# Mutating a minibinder against CysO-cysteine peptidase

Target, CysO-cysteine peptidase: MLTITRALYDQIVAHARADHPDEACGVVAGPAGTGRPERFIPMLNAARSPTFYEFDSGDLLKLYREMDDRDEEPVVVYHSHTATEAYPSRTDVTYANEPGAHYVLVSTADTDGAGPFQFRSYRIVDGEITEEEVEVVETY

Starting binder, 70 residues: SRFLEEMREELRKKIRETDDPDDREFYRDMLEKIERLLESGEYEKYERGSFSGQLRFWLDFREWRRRRRR

Here is the predicted structure of the unmutated complex.
Amino acid sequence: MLTITRALYDQIVAHARADHPDEACGVVAGPAGTGRPERFIPMLNAARSPTFYEFDSGDLLKLYREMDDRDEEPVVVYHSHTATEAYPSRTDVTYANEPGAHYVLVSTADTDGAGPFQFRSYRIVDGEITEEEVEVVETY
Amino acid sequence: SRFLEEMREELRKKIRETDDPDDREFYRDMLEKIERLLESGEYEKYERGSFSGQLRFWLDFREWRRRRRR
């Protein structure tokens, strides 16, 4: 189960809406060892591609330094699909290397960016996809 | 490895420019890890063209750094 605040849920959705018809991506970081998503970190994929990610090395170094300073880890890794449902692609499964993370997908396809959107969460462990429930709370 | 090579160059720049010794130590540790990976060739899992691979590098680096500072 992914437990996430409404504020963070809404931030992920807003990012997916704003970037439609391009795919959005990012991280929600949380205190190491807690599994609690707390800090929304949208990331720019400079490639603007659904299958390749080119992140500026300065942006990545900033992300890494900030998480180190805060004793954080990525809890949610998210991206959007603009033409397909909110389900991991074969490429997504092949490159999912964080079994401890929640993989969140938002699909903007059915409503062509207007909403509502599919919002689903997955665990991807050794290439196996398991959908999990999403519980939206006001506070932790 | 395009990801690791680009990070190496950015880290070299940061090491030259930063005045904060804690920041410089962080950058030097990351540079050392990257240079070891480039030498060994054991970086395929970081270069698979996905955001999660780059986050995997971070988690592996953090664990590696924690162990050597014990």

The target site comprised a helix bearing Leu60, Leu61, Tyr64 and Asp68, a hydrophobic patch around Val27, Pro74 and Val77, and a loop including Tyr95 to Glu98. Binder helices 1 and 2 lay against the target helix, while helix 3 reached all three regions. All structures and binding effects here were computed, not measured.

## Round 1: Arg56→Ser

Modeling Arg56→Ser left the complex about as stable, so the starting design remained the parent. In helix 3, arginine had hydrogen-bonded to the backbone of target Asn97. Serine also bonded to that residue, perhaps making this an even trade.

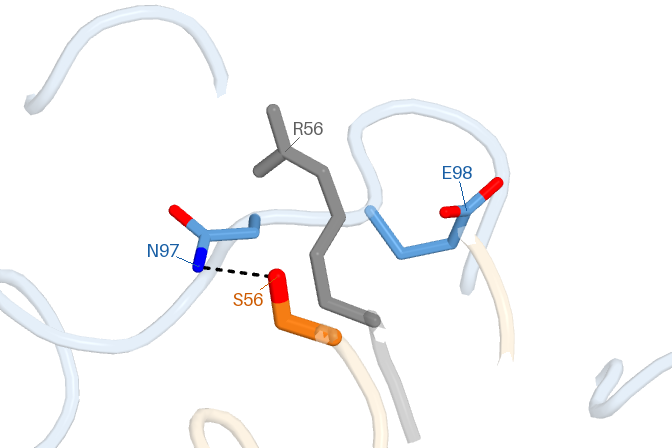
Arg56→Ser beside target Asn97 and Glu98, with the old side chain gray, the new one orange and target residues blue. In every panel, a dashed line is a polar contact in that particular model; the text goes by what most predictions agree on, which may be fewer bonds.

## Round 2: Arg48→Met/Leu59→Lys

Next to the parent, Arg48→Met/Leu59→Lys was predicted to bind about equally well and was not kept. Loop residue Met48 reached target Tyr95, while position 59 in helix 3 exchanged packing against target Pro74 for a salt bridge to Glu98.

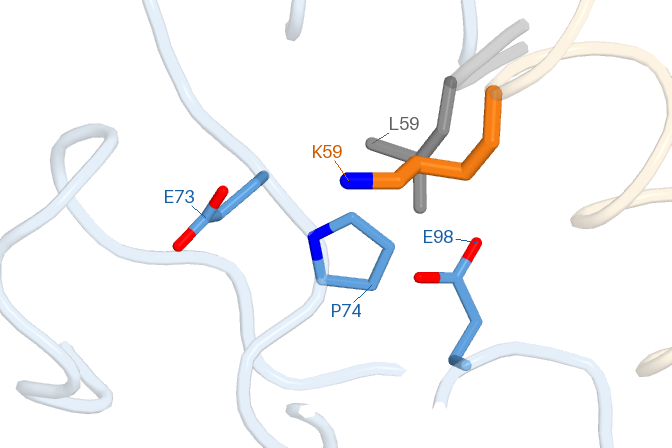
Leu59→Lys with target Glu73, Pro74 and Glu98.

## Round 3: Asp22→Trp/Met30→Lys

Predicted binding after Asp22→Trp/Met30→Lys was far weaker. In helix 2, Asp22 had only grazed target Arg65, whereas Met30 had rested against target Tyr64. A charge may have been unwelcome there, but the variant could not be placed reliably enough to tell.

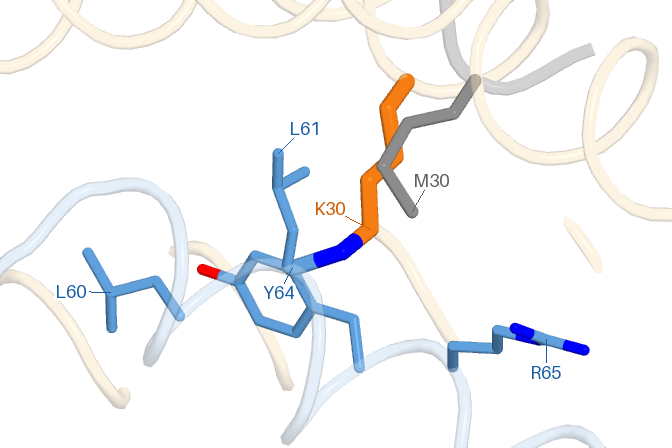
Met30→Lys with target Leu60, Leu61, Tyr64 and Arg65.

## Round 4: Asp22→Asn/Leu59→Arg

With Asp22→Asn/Leu59→Arg, the binder was expected to bind more tightly, and it became the parent. Arg59 gave up leucine's contact with target Pro74 but paired with target Glu98 and bonded to the Asn97 backbone. Binder Asn22 stayed peripheral, though this round could not apportion the credit.

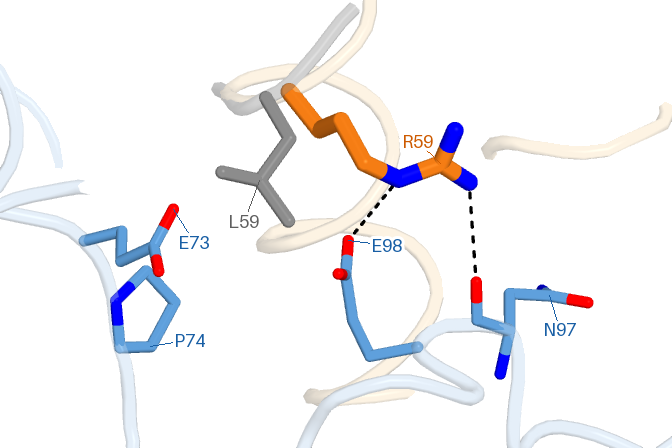
Leu59→Arg with target Glu73, Pro74, Asn97 and Glu98.

## Round 5: Met7→Tyr/Arg56→Tyr/Phe57→Tyr/Trp58→Tyr

For Met7→Tyr/Arg56→Tyr/Phe57→Tyr/Trp58→Tyr, predicted affinity went down. Tyr7 in helix 1 bonded to target Tyr64 but lost Leu61, and binder Tyr56 lost the hydrogen bonds to target Asn97 and Glu98. Binder Tyr57 packed as before, and Tyr58 added bonds to the target backbone. The losses may have outweighed the gains.

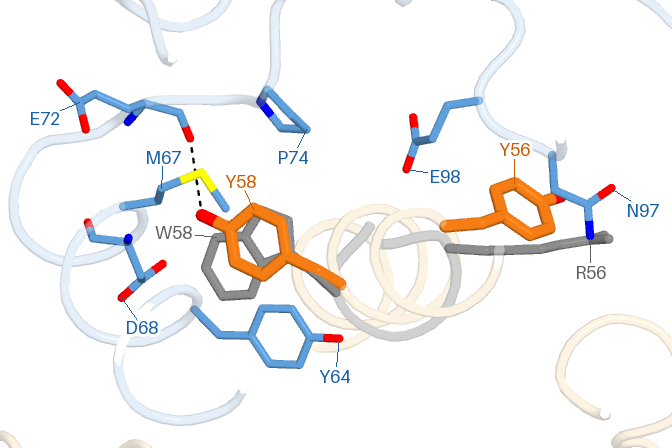
Trp58→Tyr and Arg56→Tyr with target Tyr64, Asp68, Glu72 and Asn97.

## Round 6: Phe26→Met

When Phe26→Met was modeled, the complex was destabilized. The helix 2 ring had spanned target Tyr64, Arg65 and Asp68, while methionine reached only Arg65. A broad, flat side chain probably covered this helix face better.

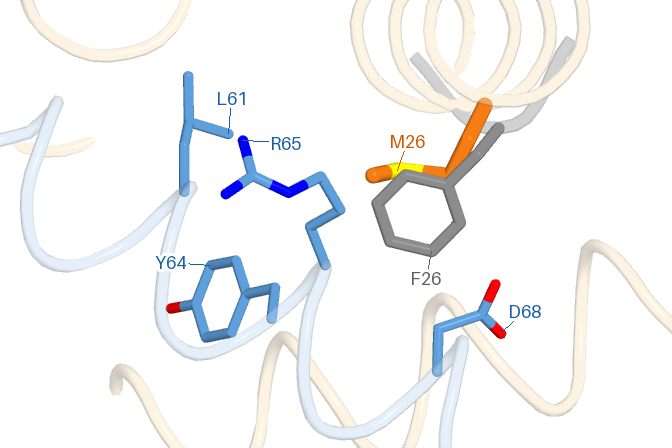
Phe26→Met with target Tyr64, Arg65 and Asp68.

## Round 7: Trp58→Tyr

Compared with the parent, Trp58→Tyr alone was predicted to bind better and was carried forward. Tyrosine preserved helix 3's packing against target Tyr64, Met67, Asp68 and Pro74 and added hydrogen bonds to the Asp68 and Glu72 backbones. A ring tipped with a hydroxyl apparently suited this partly polar spot, a benefit its companions in round 5 had likely masked.

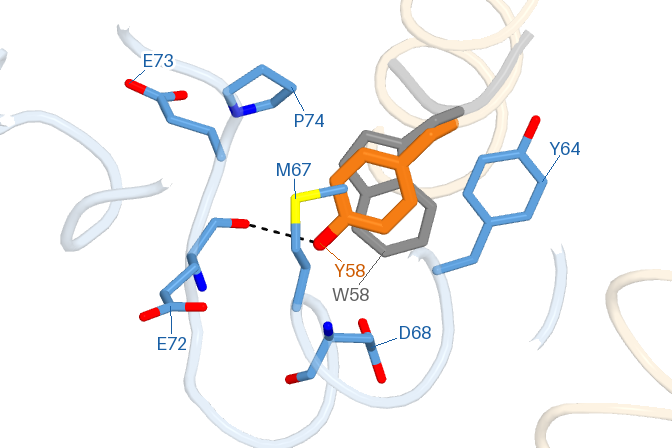
Trp58→Tyr with target Tyr64, Met67, Asp68, Glu72 and Pro74.

## Round 8: Leu11→His/Arg62→Leu

Computed binding after Leu11→His/Arg62→Leu was far weaker, with no dependable bound arrangement. Leu11 had touched target Leu61, and Arg62 had paired with target Asp68 and Asp71. Either a polar group at a greasy contact or the lost charge could have been responsible.

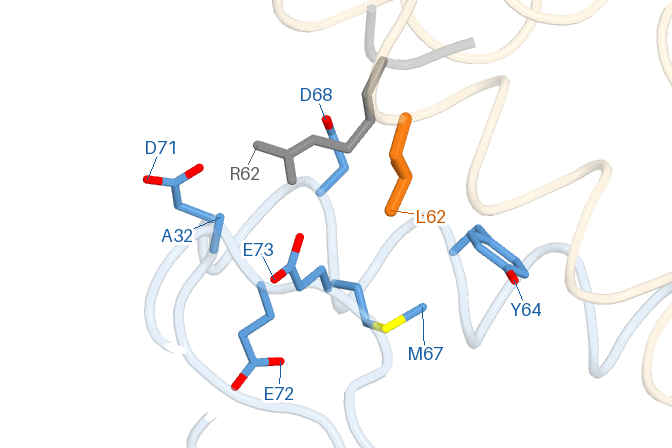
Arg62→Leu with target Asp68, Asp71 and Glu72.

## Round 9: Phe3→Tyr/Lys45→Pro/Arg48→Gly/Phe51→Leu

With Phe3→Tyr/Lys45→Pro/Arg48→Gly/Phe51→Leu, tighter binding was predicted, and all four entered the parent. Tyr3 added a hydrogen bond to target Tyr64, and Leu51 retained most of phenylalanine's hydrophobic contacts. In the binder loop, Pro45 kept a backbone bond to target Asn97, while Gly48 gave up a salt bridge to target Glu54. No single mutation could be credited.

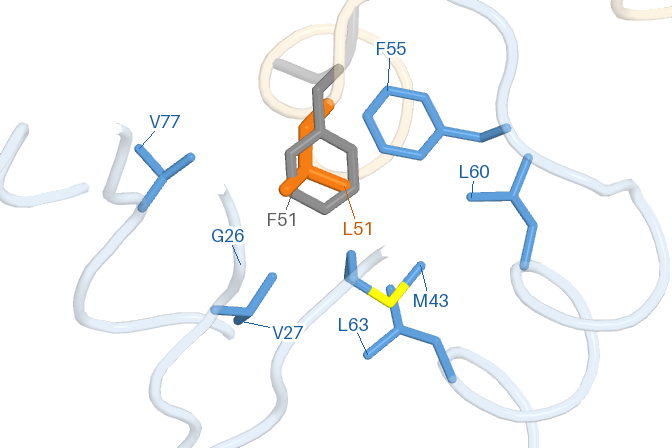
Phe51→Leu with target Val27, Met43, Phe55 and Val77.

## Round 10: Ser50→Val/Tyr58→Val

Predicted affinity for Ser50→Val/Tyr58→Val fell sharply. Val50 lost serine's bond to the backbone of target Tyr95. Binder Val58 still touched target Tyr64 and Met67 but no longer reached Asp68, Glu72 or Pro74. Both missing hydroxyls, and the missing ring, plausibly contributed.

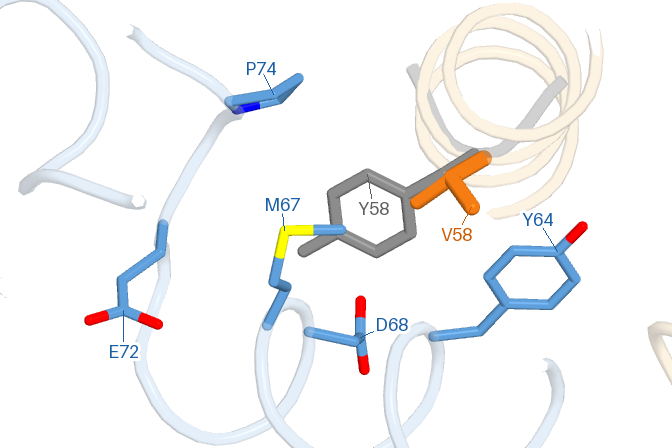
Tyr58→Val with target Tyr64, Met67, Asp68, Glu72 and Pro74.

## Round 11: Leu55→Ala

Modeling Leu55→Ala greatly destabilized the complex. Leucine had nestled against target Val27, Pro74 and Val77. Alanine lost those contacts, the binder shifted, and its Met7 came off target Ser57, Leu60 and Leu61. This suggested that Leu55 anchored the whole binder.

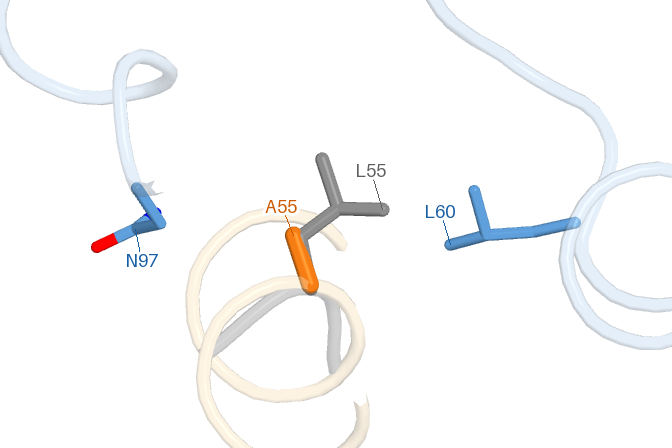
Leu55→Ala with target Leu60 and Asn97, the old binder overlaid on the new pose.

## Round 12: Glu47→Gln/Arg62→Tyr

Against the parent, Glu47→Gln/Arg62→Tyr was predicted to bind far worse. Position 47 only brushed target Tyr95 either way. Tyr62 hydrogen-bonded to target Asp71 but lost arginine's salt bridges and its bond to the target Glu72 backbone. As in round 8, this acidic patch seemed to favor arginine.

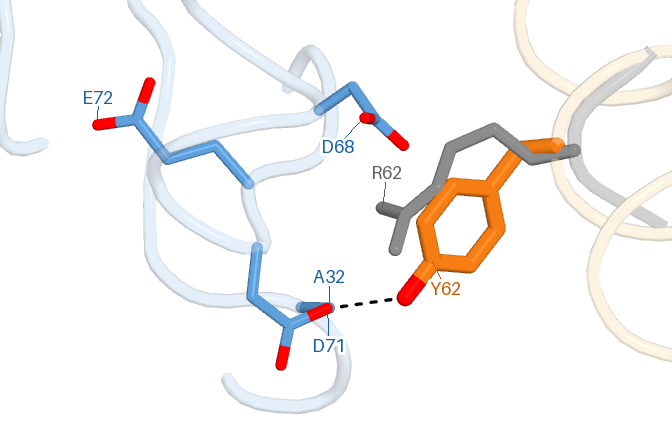
Arg62→Tyr with target Asp68, Asp71 and Glu72.

## Round 13: Phe26→Trp/Met30→Phe/Glu42→Asp/Ser52→Ala

Modeled binding after Phe26→Trp/Met30→Phe/Glu42→Asp/Ser52→Ala was much weaker. The larger helix 2 residues added contacts, and Asp42 stayed off the interface. Ala52, however, lost serine's hydrogen bonds to target Tyr103 and the backbones of Tyr95, Asn97 and Glu98, making it a likely but unproven cause.

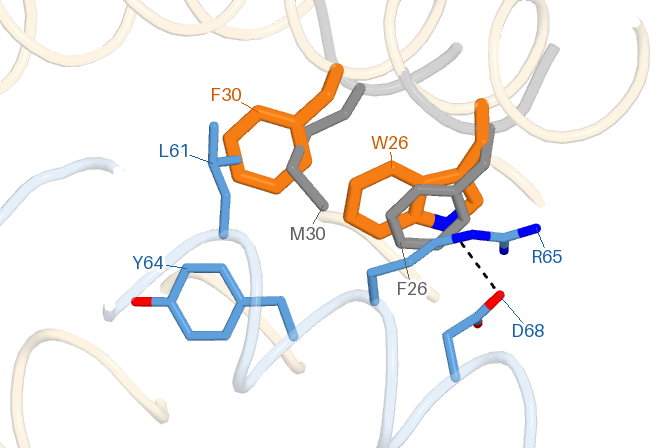
Phe26→Trp and Met30→Phe with target Leu61, Tyr64, Arg65 and Asp68.

## Round 14: Arg59→Leu

With Arg59→Leu, the binder was expected to bind much as before, and the parent kept arginine. Leucine replaced salt bridges to target Glu73 and Glu98 with packing against both and Pro74. Either chemistry seemed acceptable, a reason not to credit round 4 to charge alone.

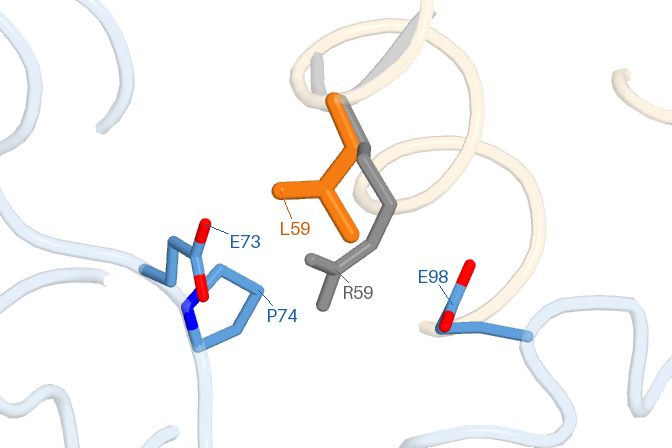
Arg59→Leu with target Glu73, Pro74 and Glu98.

## Round 15: Leu11→Ile/Ser52→Ala/Leu55→Val/Arg65→Ala

For Leu11→Ile/Ser52→Ala/Leu55→Val/Arg65→Ala, computed affinity dropped steeply, and the binder sat differently. Ile11 still met target Leu61, but Val55 left the hydrophobic patch, Ala52 lost most of serine's bonding, and binder position 65 no longer paired with target Asp68. Several footholds along helix 3 had apparently gone together.

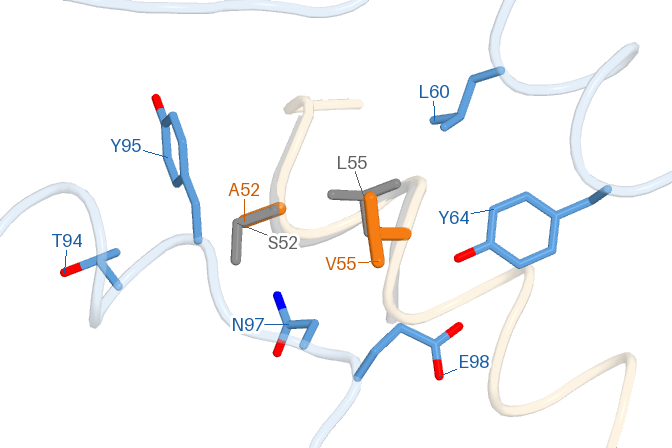
Ser52→Ala and Leu55→Val with target Leu60, Tyr95 and Asn97, the old binder overlaid on the new pose.

## Round 16: Leu11→Ile

When Leu11→Ile was modeled alone, the complex was essentially unaffected, and the parent stood. Both isomers packed against target Leu61, which pointed to the other mutations as the trouble in round 15.

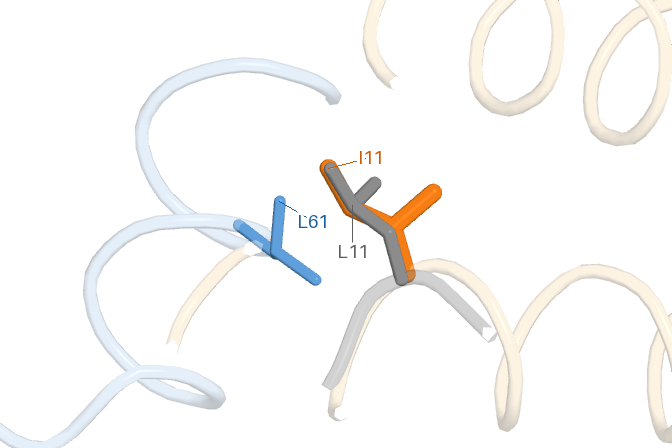
Leu11→Ile beside target Leu61.

## Round 17: Leu55→Phe

Next to the parent, Leu55→Phe was predicted to bind worse. The ring kept leucine's partners and also reached target Phe55, Leu63, Tyr64 and Met67. However, binder Leu51 lost target Gly26 and Met43, so the extra bulk may have unseated its neighbor.

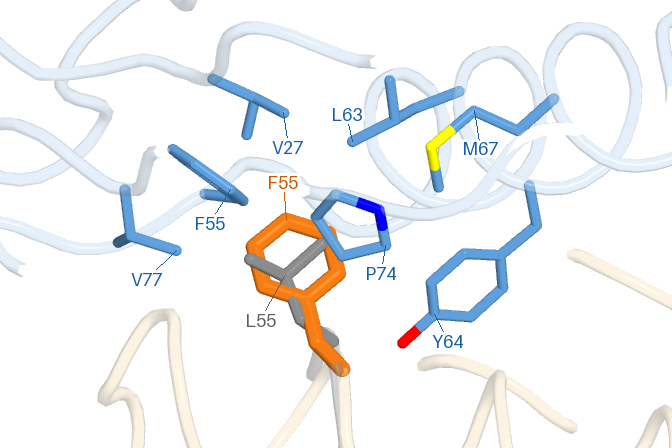
Binder Leu55→Phe with target Val27, Phe55, Leu63, Pro74 and Val77.

## Round 18: Leu11→Tyr/Gln54→Met/Leu55→Tyr/Arg66→Tyr

Predicted binding after Leu11→Tyr/Gln54→Met/Leu55→Tyr/Arg66→Tyr was far weaker, and the binder's placement was too uncertain to read contacts. Tyr55 may have been too large and polar for the hydrophobic patch, and Met54 lacked the amide of glutamine, which had bonded to target Tyr64.

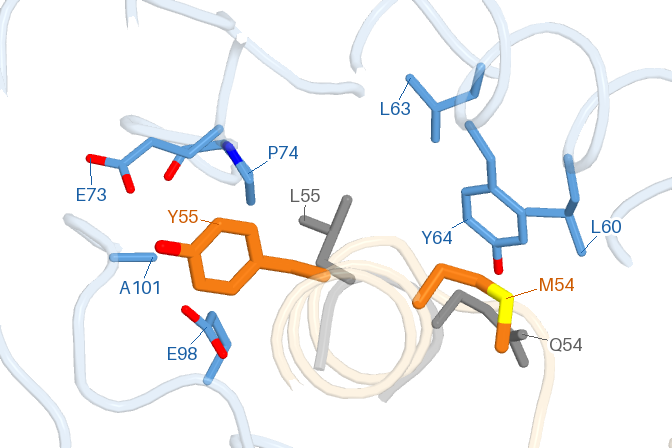
Leu55→Tyr and Gln54→Met with target Leu60, Tyr64 and Pro74, the variant overlaid on the parent's pose.

## Round 19: Glu47→Leu/Ser52→Ile/Arg56→Ser/Arg62→Lys

With Glu47→Leu/Ser52→Ile/Arg56→Ser/Arg62→Lys, the binder was expected to bind less tightly. Ile52 replaced hydrogen bonds to the target loop with packing, Ser56 only skimmed that loop, and Leu47 made no lasting contact. Lys62 lost arginine's salt bridges despite its charge, suggesting that reach and shape also mattered.

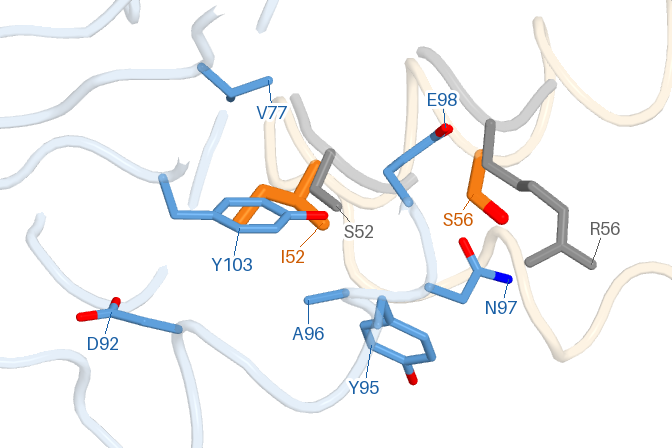
Ser52→Ile and Arg56→Ser with target Tyr95, Ala96, Asn97 and Tyr103.

## The final design and what the target wants

The best design came from round 9 and was predicted to bind far better than the start. It carried Phe3→Tyr/Asp22→Asn/Lys45→Pro/Arg48→Gly/Phe51→Leu/Trp58→Tyr/Leu59→Arg.

Final sequence: SRYLEEMREELRKKIRETDDPNDREFYRDMLEKIERLLESGEYEPYEGGSLSGQLRFYRDFREWRRRRRR

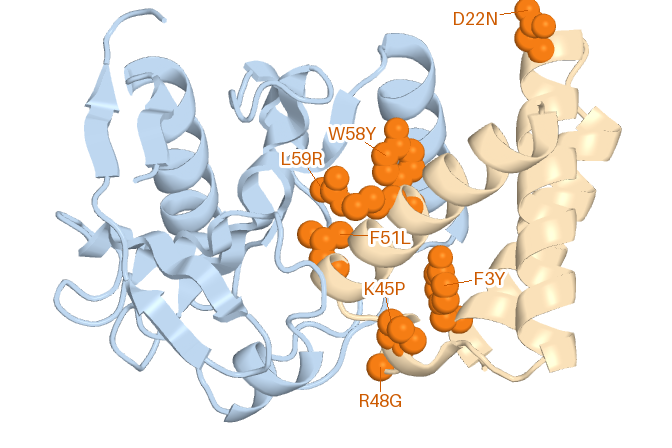
The final complex, with the target pale blue, the binder pale orange and side chains that differ from the start as orange spheres.

The predictions favored an interface built on binder helix 3: leucines at 51 and 55 in the hydrophobic patch, Ser52 bonding to the target loop, Tyr58 combining packing with backbone hydrogen bonds, and Arg62 facing target Asp68 and Asp71. Binder Met7, Phe26 and Met30 covered the target helix, with the ring preferred over methionine at 26. Position 11 accepted leucine or isoleucine, and 59 arginine or leucine.

The predictions argued most directly against shrinking or enlarging Leu55. Replacing Ser52 or Arg62, removing the ring at 58, and putting polar residues at 11 or 30 were also disfavored, though those changes were only tried alongside other mutations.